# Nanobody designs against a bacterial RNA-binding protein

An aspartate at the end of a helix stood out in this site on a bacterial RNA-binding protein, placing a negative charge beside a pair of leucines and several glutamates.

Target sequence: MNANFLEGTFQLRSDYIPLCDLLKICDIAETGGEAGLLIIDGEVMVDGEVELRKRAKIRAGQVVSGDGFRIHIAPAP

Starting nanobody (VHH): EVQLVESGGGVVQPGGSLRLSCAASGFTFSSYGMSWVRQAPGKGPEWVSYIYASGRVARYADSVKGRFTISRDNSKNTLYLQMNSLRPEDTALYYCAKPKYGPYSLDVDLSSQGTLVTVSS

A model of the two together, with the target as the first chain:
Amino acid sequence: MNANFLEGTFQLRSDYIPLCDLLKICDIAETGGEAGLLIIDGEVMVDGEVELRKRAKIRAGQVVSGDGFRIHIAPAP
Amino acid sequence: EVQLVESGGGVVQPGGSLRLSCAASGFTFSSYGMSWVRQAPGKGPEWVSYIYASGRVARYADSVKGRFTISRDNSKNTLYLQMNSLRPEDTALYYCAKPKYGPYSLDVDLSSQGTLVTVSS
Repeated sequence: MNANFLEGTFQLRSDYIPLCDLLKICDIAETGGEAGLLIIDGEVMVDGEVELRKRAKIRAGQVVSGDGFRIHIAPAP
Repeated sequence: EVQLVESGGGVVQPGGSLRLSCAASGFTFSSYGMSWVRQAPGKGPEWVSYIYASGRVARYADSVKGRFTISRDNSKNTLYLQMNSLRPEDTALYYCAKPKYGPYSLDVDLSSQGTLVTVSS
């Protein structure tokens, strides 16, 4: 397996998704505990700035990124 | 100067254990995730394990899960790989790396020279 860089789009179902839930749904974290640890440890950025709040509301047009991933947030249909 | 220097390789019987260490210098070790990669004779490189900068979240190849443990001590700029229940197929050159991309990346910004681990009876 060569270099892995996950870049993709997550389509919201409503106005927002909590950051920790996004990491779990996108398989960035395997568990809720891991999602929380990644966030409070400063491993996750929102729009290029470190986000430390596990339940930060992530909305359409934002970009969630970190080591090995970049997720673009699309609005609900 | 930027360096990764590993140690701890050697010859061990099947079922045995070894602990590899990787000393980092010349960069802010605590800011970066780190990997262990191995290359068996006649084979391409194989990703083994990755640990995030804080040391609290780690990833493992399926072939080593439950047997190997990656850890780090950011106060000593040192990365570790504890290898238990070693098998002949774990025989390889092991090196530590600062991966260029995410946890599974074999593209690296920096790697050590490697230490040979031989598992044979």

All structures and outcomes were computed rather than measured, with each mutation judged by comparing predicted interfaces. Numbering runs sequentially along each chain and follows no antibody scheme.

That aspartate, target D41, began with a salt bridge to binder R56 and a hydrogen bond to binder S54, both in the CDR2 loop. Binder V57 lay against E34, L37 and L38 on the same target helix, while CDR3 met the target's N-terminal stretch and the loop carrying D67.

## 1. A53K

A53K, in CDR2, came out far ahead of the start in the prediction. Alanine had only grazed target E43, whereas lysine rested against it and formed a hydrogen bond to it through the binder backbone. The longer, positive side chain probably suited this acidic edge, although no salt bridge appeared. This design became the current lead.

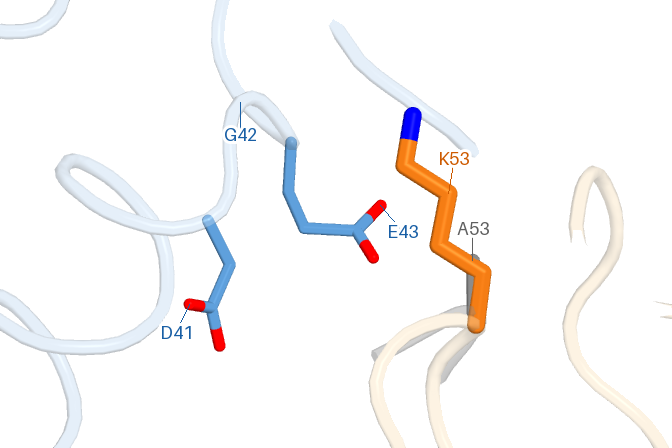
A53K beside target D41, G42 and E43, with the old side chain in gray, the new one in orange and target residues in blue. In every panel, a dashed line is a polar contact in that particular model; the discussion ignores those that don't recur across predictions.

## 2. D107E

With D107E in CDR3, predicted affinity was essentially unchanged. Aspartate had made no lasting contact, and the longer glutamate merely brushed target N2. Extending the same charge apparently offered little, and the mutation was not kept.

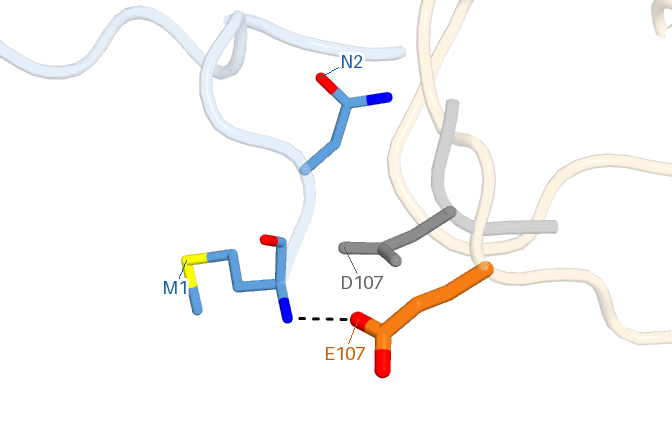
D107E near target M1 and N2.

## 3. S54A + R59K

The modelled interface improved with S54A + R59K. A54 stayed against target D41 but gave up serine's hydrogen bond. K59, just past CDR2, preserved arginine's salt bridge to target E34 and hydrogen bond to the I28 backbone.

The gains lay elsewhere: binder K65 paired with target E30, and binder Y101 gained packing against F5 and a backbone-to-backbone hydrogen bond with G68. A subtle reseating may explain this, but neither mutation could be credited alone. Both entered the current lead.

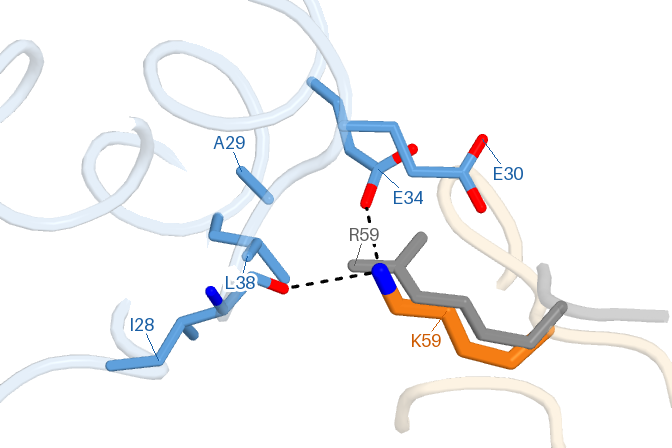
R59K among target I28, E30, E34 and L38.

## 4. G102A

G102A, in CDR3, ranked worse than the current lead. Glycine had lightly touched target D67 and G68. Alanine made a backbone hydrogen bond with G68, but binder Y101 lost its own bond there and Y50 lost its bond to D67. The exchange seemed unfavorable in this setting, and the design was set aside.

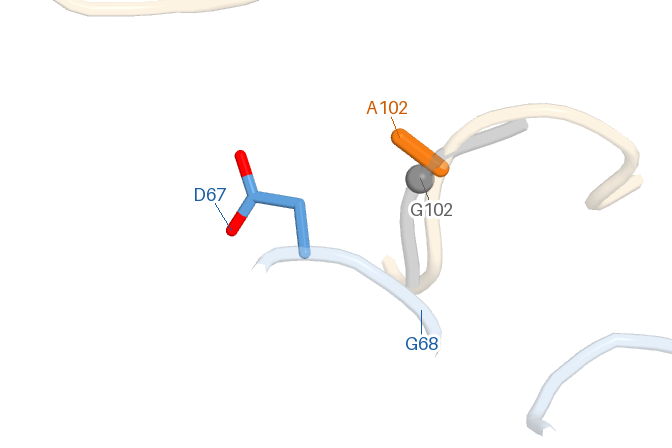
G102A next to target D67 and G68.

## 5. K53N + V57S

Predicted affinity fell sharply with K53N + V57S. The binder could not be placed reliably, so its new contacts were unknown. K53 had engaged target E43, and V57 had covered E34, L37 and L38. Losing a positive charge, putting a small polar group beside the leucines, or both could have been responsible.

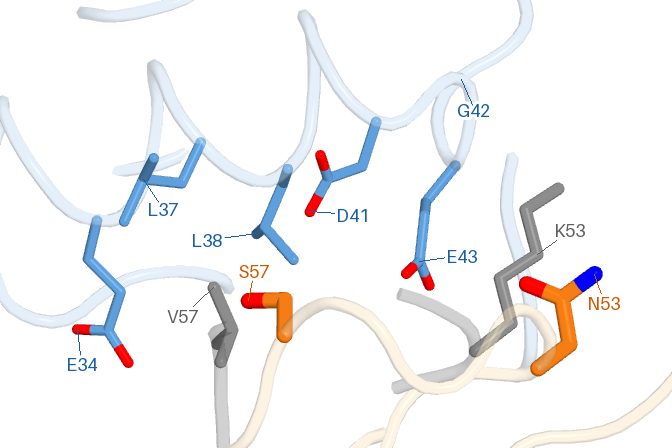
K53N + V57S with target E34, L37, L38 and E43.

## 6. Y101F + P103L

Y101F + P103L gave a poorer predicted binder. F101 retained the backbone bond to target G68 but lost tyrosine's packing against N4 and F5. Proline had rested on target D67, while leucine only skimmed N4, D67 and G68. Binder K65 also lost its salt bridge to E30. Removing the hydroxyl or the rigid proline ring may have loosened CDR3.

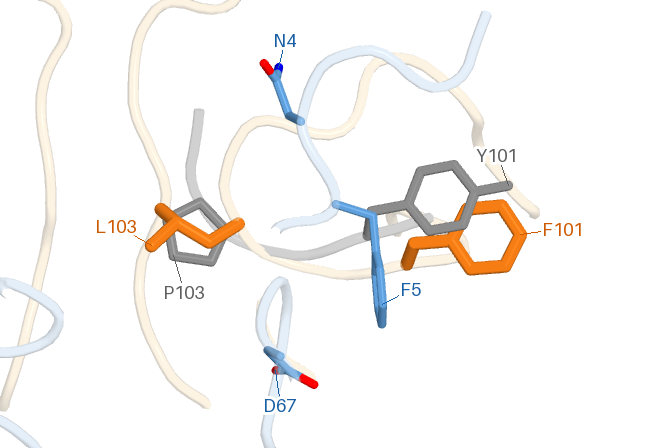
Y101F + P103L near target N4, F5 and D67.

## 7. K59Y

K59Y came out far behind in the prediction, with no dependable binding geometry. Lysine had linked the target's I28 backbone and E34 carboxylate. A bulky, neutral tyrosine could not supply that salt bridge, which plausibly accounted for the decline.

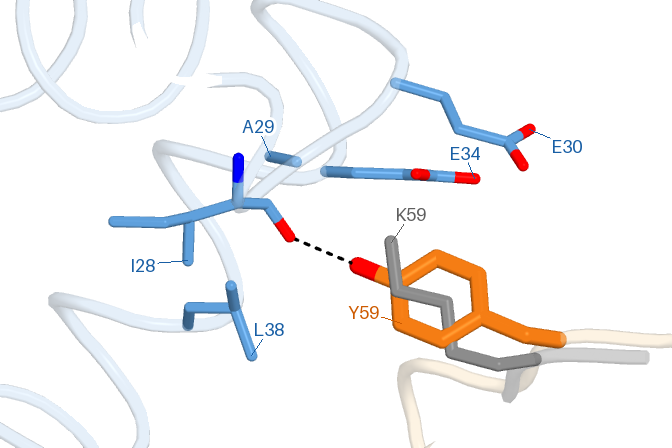
K59Y alongside target I28, E30, E34 and L38.

## 8. R56Y

The modelled interface deteriorated greatly with R56Y. Tyrosine still lay against target D41, but arginine's salt bridge to it and contact with L37 were gone. Binder K53 gained a salt bridge and A54 a backbone hydrogen bond, both to E43, while K65 let go of target E30 and Y101 of F5 and G68. Arginine seemed to fit by offering both a charge for the aspartate and a long stem for the leucine.

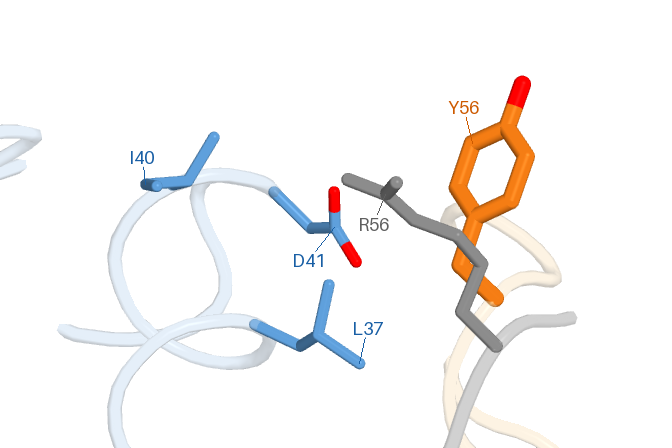
R56Y facing target L37, I40 and D41.

## 9. G102A + D107V

G102A + D107V ranked better and became the current lead. A102 now nestled against target D67 and hydrogen-bonded to it through the binder backbone, and Y101 gained packing against G68. V107 made no stable contact where aspartate had grazed target N4. The binder gave up the links from Y50 to D67, K59 to I28 and K65 to E30.

Because G102A alone had ranked worse on the same background, D107V made the difference in its presence. The valine's contacts did not explain why; it may have changed how CDR3 settled.

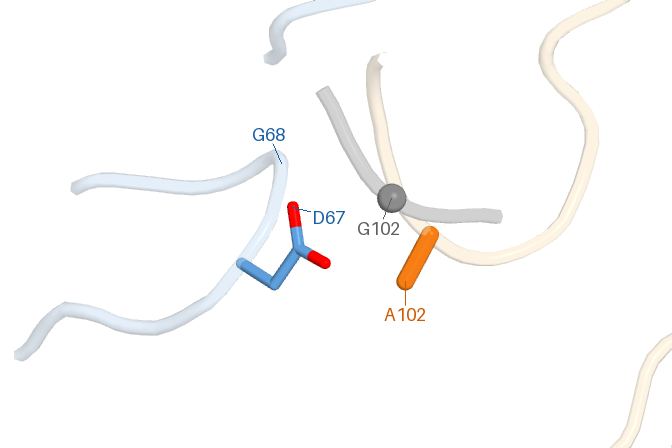
G102A with target D67 and G68.

## 10. A102L

A102L made a much poorer predicted binder than the new lead. Leucine leaned on target G68 and gave up alanine's packing and hydrogen bond at D67, while binder Y101 lost contact with F5 and G68. The larger side chain probably crowded its neighbor out.

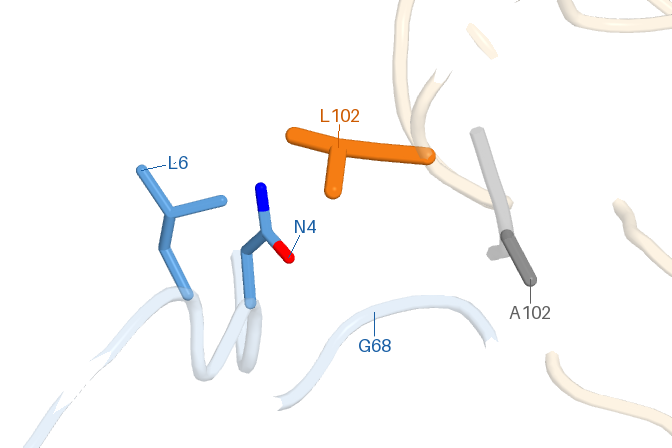
A102L near target N4, L6 and G68, with the old binder laid onto the new pose.

## 11. V57I + K59R

For V57I + K59R, predicted affinity fell steeply. Isoleucine touched target E34, L37 and L38 just as valine had, and arginine kept the E34 salt bridge while restoring the bond to the I28 backbone. These contacts did not account for the loss, and neither mutation was isolated.

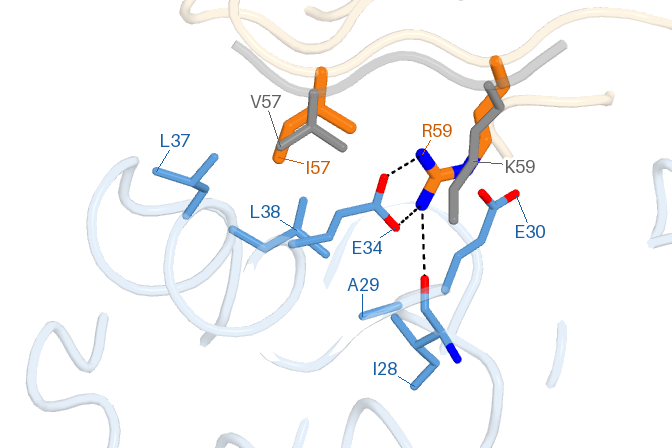
V57I + K59R beside target I28, E34, L37 and L38.

## 12. Y101F + S105T

Y101F + S105T ranked far worse. Tyrosine's packing against target N2, F5 and G68 gave way to glancing contacts with M1, A3, F5 and G68. Position 105 traded contact with target N4 for a hydrogen bond to the N2 backbone. Binder K59 regained I28 and P103 met D67, but A102 lost its hold on D67, suggesting a less favorable CDR3 arrangement.

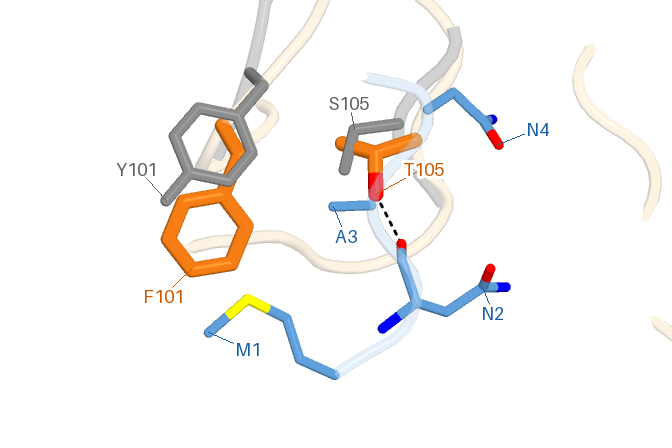
Y101F + S105T by target M1, N2, A3 and N4, with the old binder superimposed on the new pose.

## 13. R56F + V57F

R56F + V57F finished far behind the current lead in the prediction, and no trustworthy placement emerged. The original pair had supplied the salt bridge to target D41 and covered E34, L37 and L38. Two phenyl rings removed the charge and were probably too bulky for this helix face, despite its leucines.

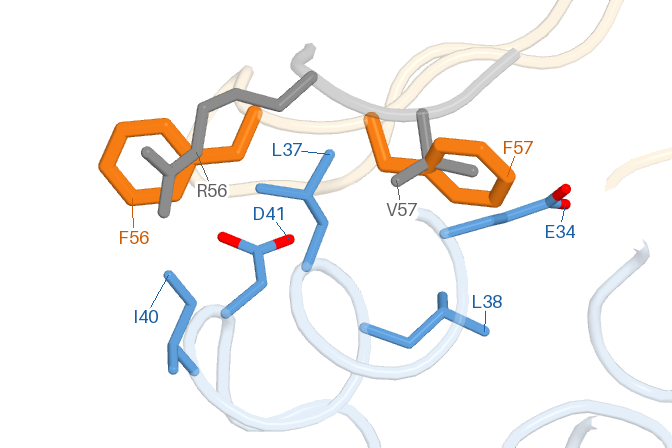
R56F + V57F with target E34, L37, L38 and D41.

## 14. L106P

With L106P in CDR3, the modelled interface deteriorated severely. Leucine had only brushed target N4, and proline made no persistent contact. Binder Y101 lost its packing against G68 and A102 its hold on D67, although Y50 and K59 recovered their hydrogen bonds. Proline's constrained backbone may have distorted the loop.

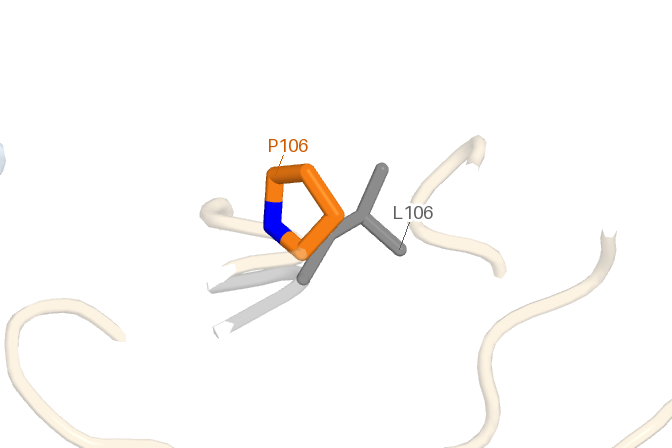
L106P, with no target residue close enough to be drawn.

## 15. Y101H + S105L

Y101H + S105L was a far poorer predicted binder. Histidine kept none of tyrosine's contacts with target N2, F5 and G68, and leucine met A3, D67 and G68 where serine had met N4. The binder shifted, bringing W47 onto target A3 and letting Y50 and Y52 hydrogen-bond to D67, while A102 lost its bond there. The new contacts apparently could not replace the old.

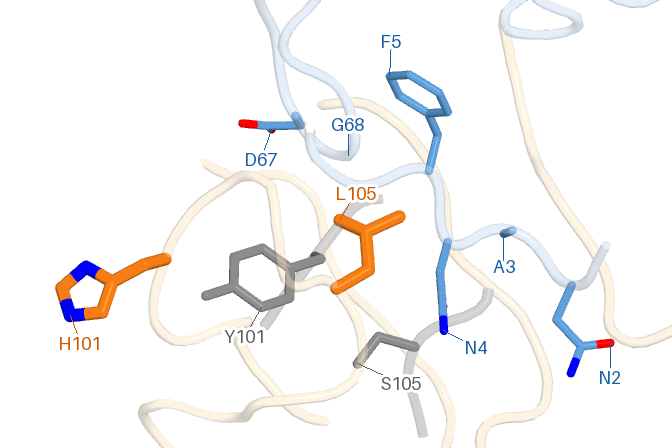
Y101H + S105L among target N2, A3, N4, F5, D67 and G68.

## 16. Y52N + V57W

Predicted affinity fell a long way with Y52N + V57W, and the binder's position became uncertain. Y52 had lain across target L38 and E43, next to V57 on the helix. Asparagine may have left a gap, and tryptophan may have overfilled valine's space.

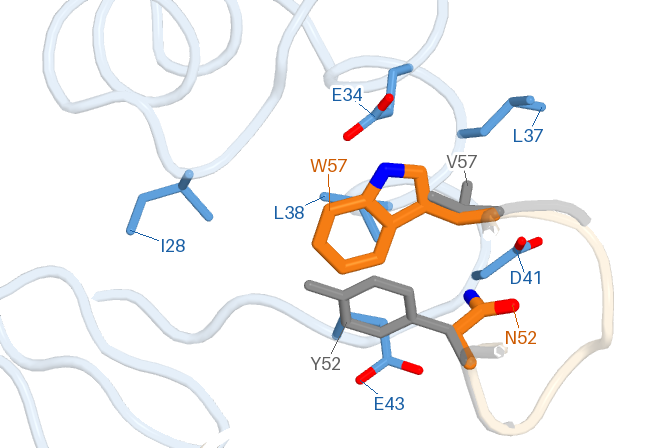
Y52N + V57W near target E34, L37, L38 and E43, with the variant laid onto the earlier design's pose.

## 17. A54N

A54N ranked much worse. Asparagine touched target D41 as alanine had, but binder Y101 lost its packing against G68 and A102 its contacts with D67, while K59 and K65 regained I28 and E30. The larger residue perhaps tilted the binder at CDR3's expense.

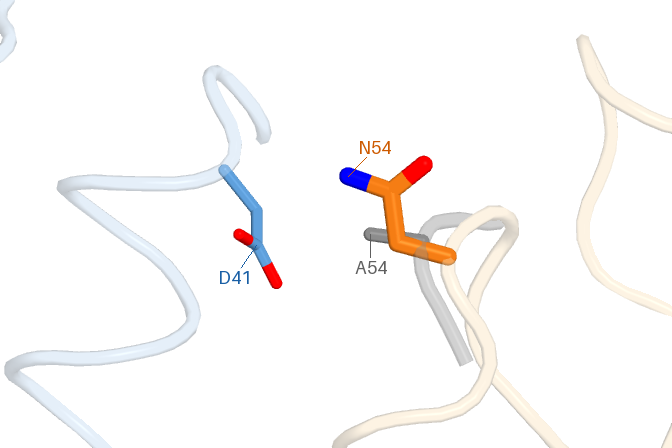
A54N beside target D41.

## 18. K53Q + R56K

K53Q + R56K came out far behind in the prediction, leaving no reliable complex to inspect. K53 had bonded to the target's G42 backbone and rested on E43, while R56 had joined L37 and D41. Glutamine removed a charge and lysine lacked arginine's broad hydrogen-bonding head, so either could have contributed.

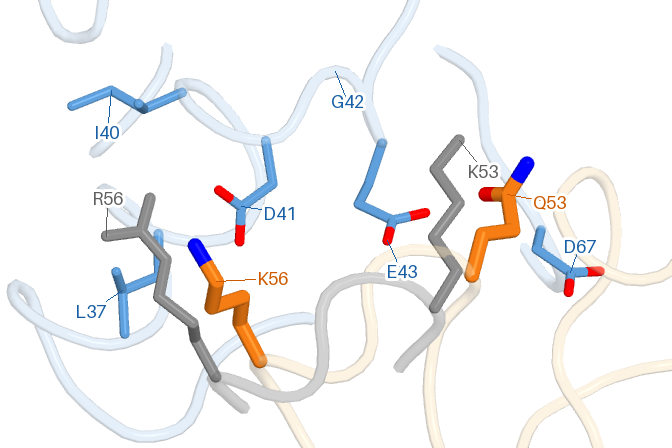
K53Q + R56K with target L37, D41, G42 and E43.

## The final design and what the target favored

Design 9 was the best overall. It carried A53K + S54A + R59K + G102A + D107V and ranked far better than the start, with a confidently predicted interface.

Final sequence: EVQLVESGGGVVQPGGSLRLSCAASGFTFSSYGMSWVRQAPGKGPEWVSYIYKAGRVAKYADSVKGRFTISRDNSKNTLYLQMNSLRPEDTALYYCAKPKYAPYSLVVDLSSQGTLVTVSS

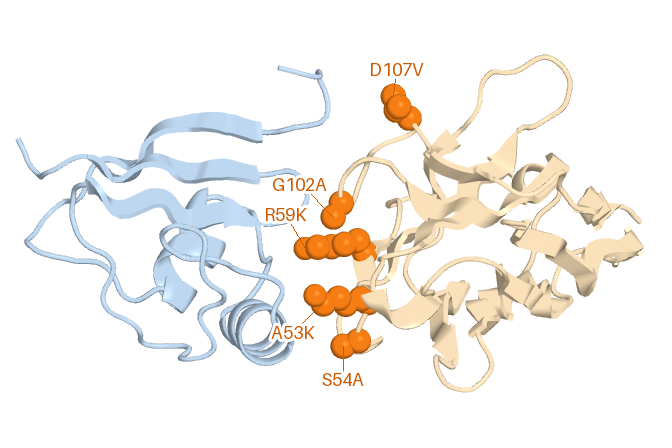
The whole final complex, with the target in pale blue, the binder in pale orange and side chains that differ from the start as orange spheres.

The predictions favored positive side chains around a compact hydrophobic center: binder K53 at target G42 and E43, R56 at D41 and K59 at E34, with Y52 and V57 covering the helix leucines. Position 54 did best when small. In CDR3, they favored Y101 against target N2, F5 and G68, S105 beside N4, and alanine at 102 against D67, the last only when accompanied by V107.

They disfavored aromatic replacements for the charges at 56 and 59, larger side chains at 54 and 102, and proline at 106. Every design that altered V57 or Y101 also ranked worse, though always with a second mutation present.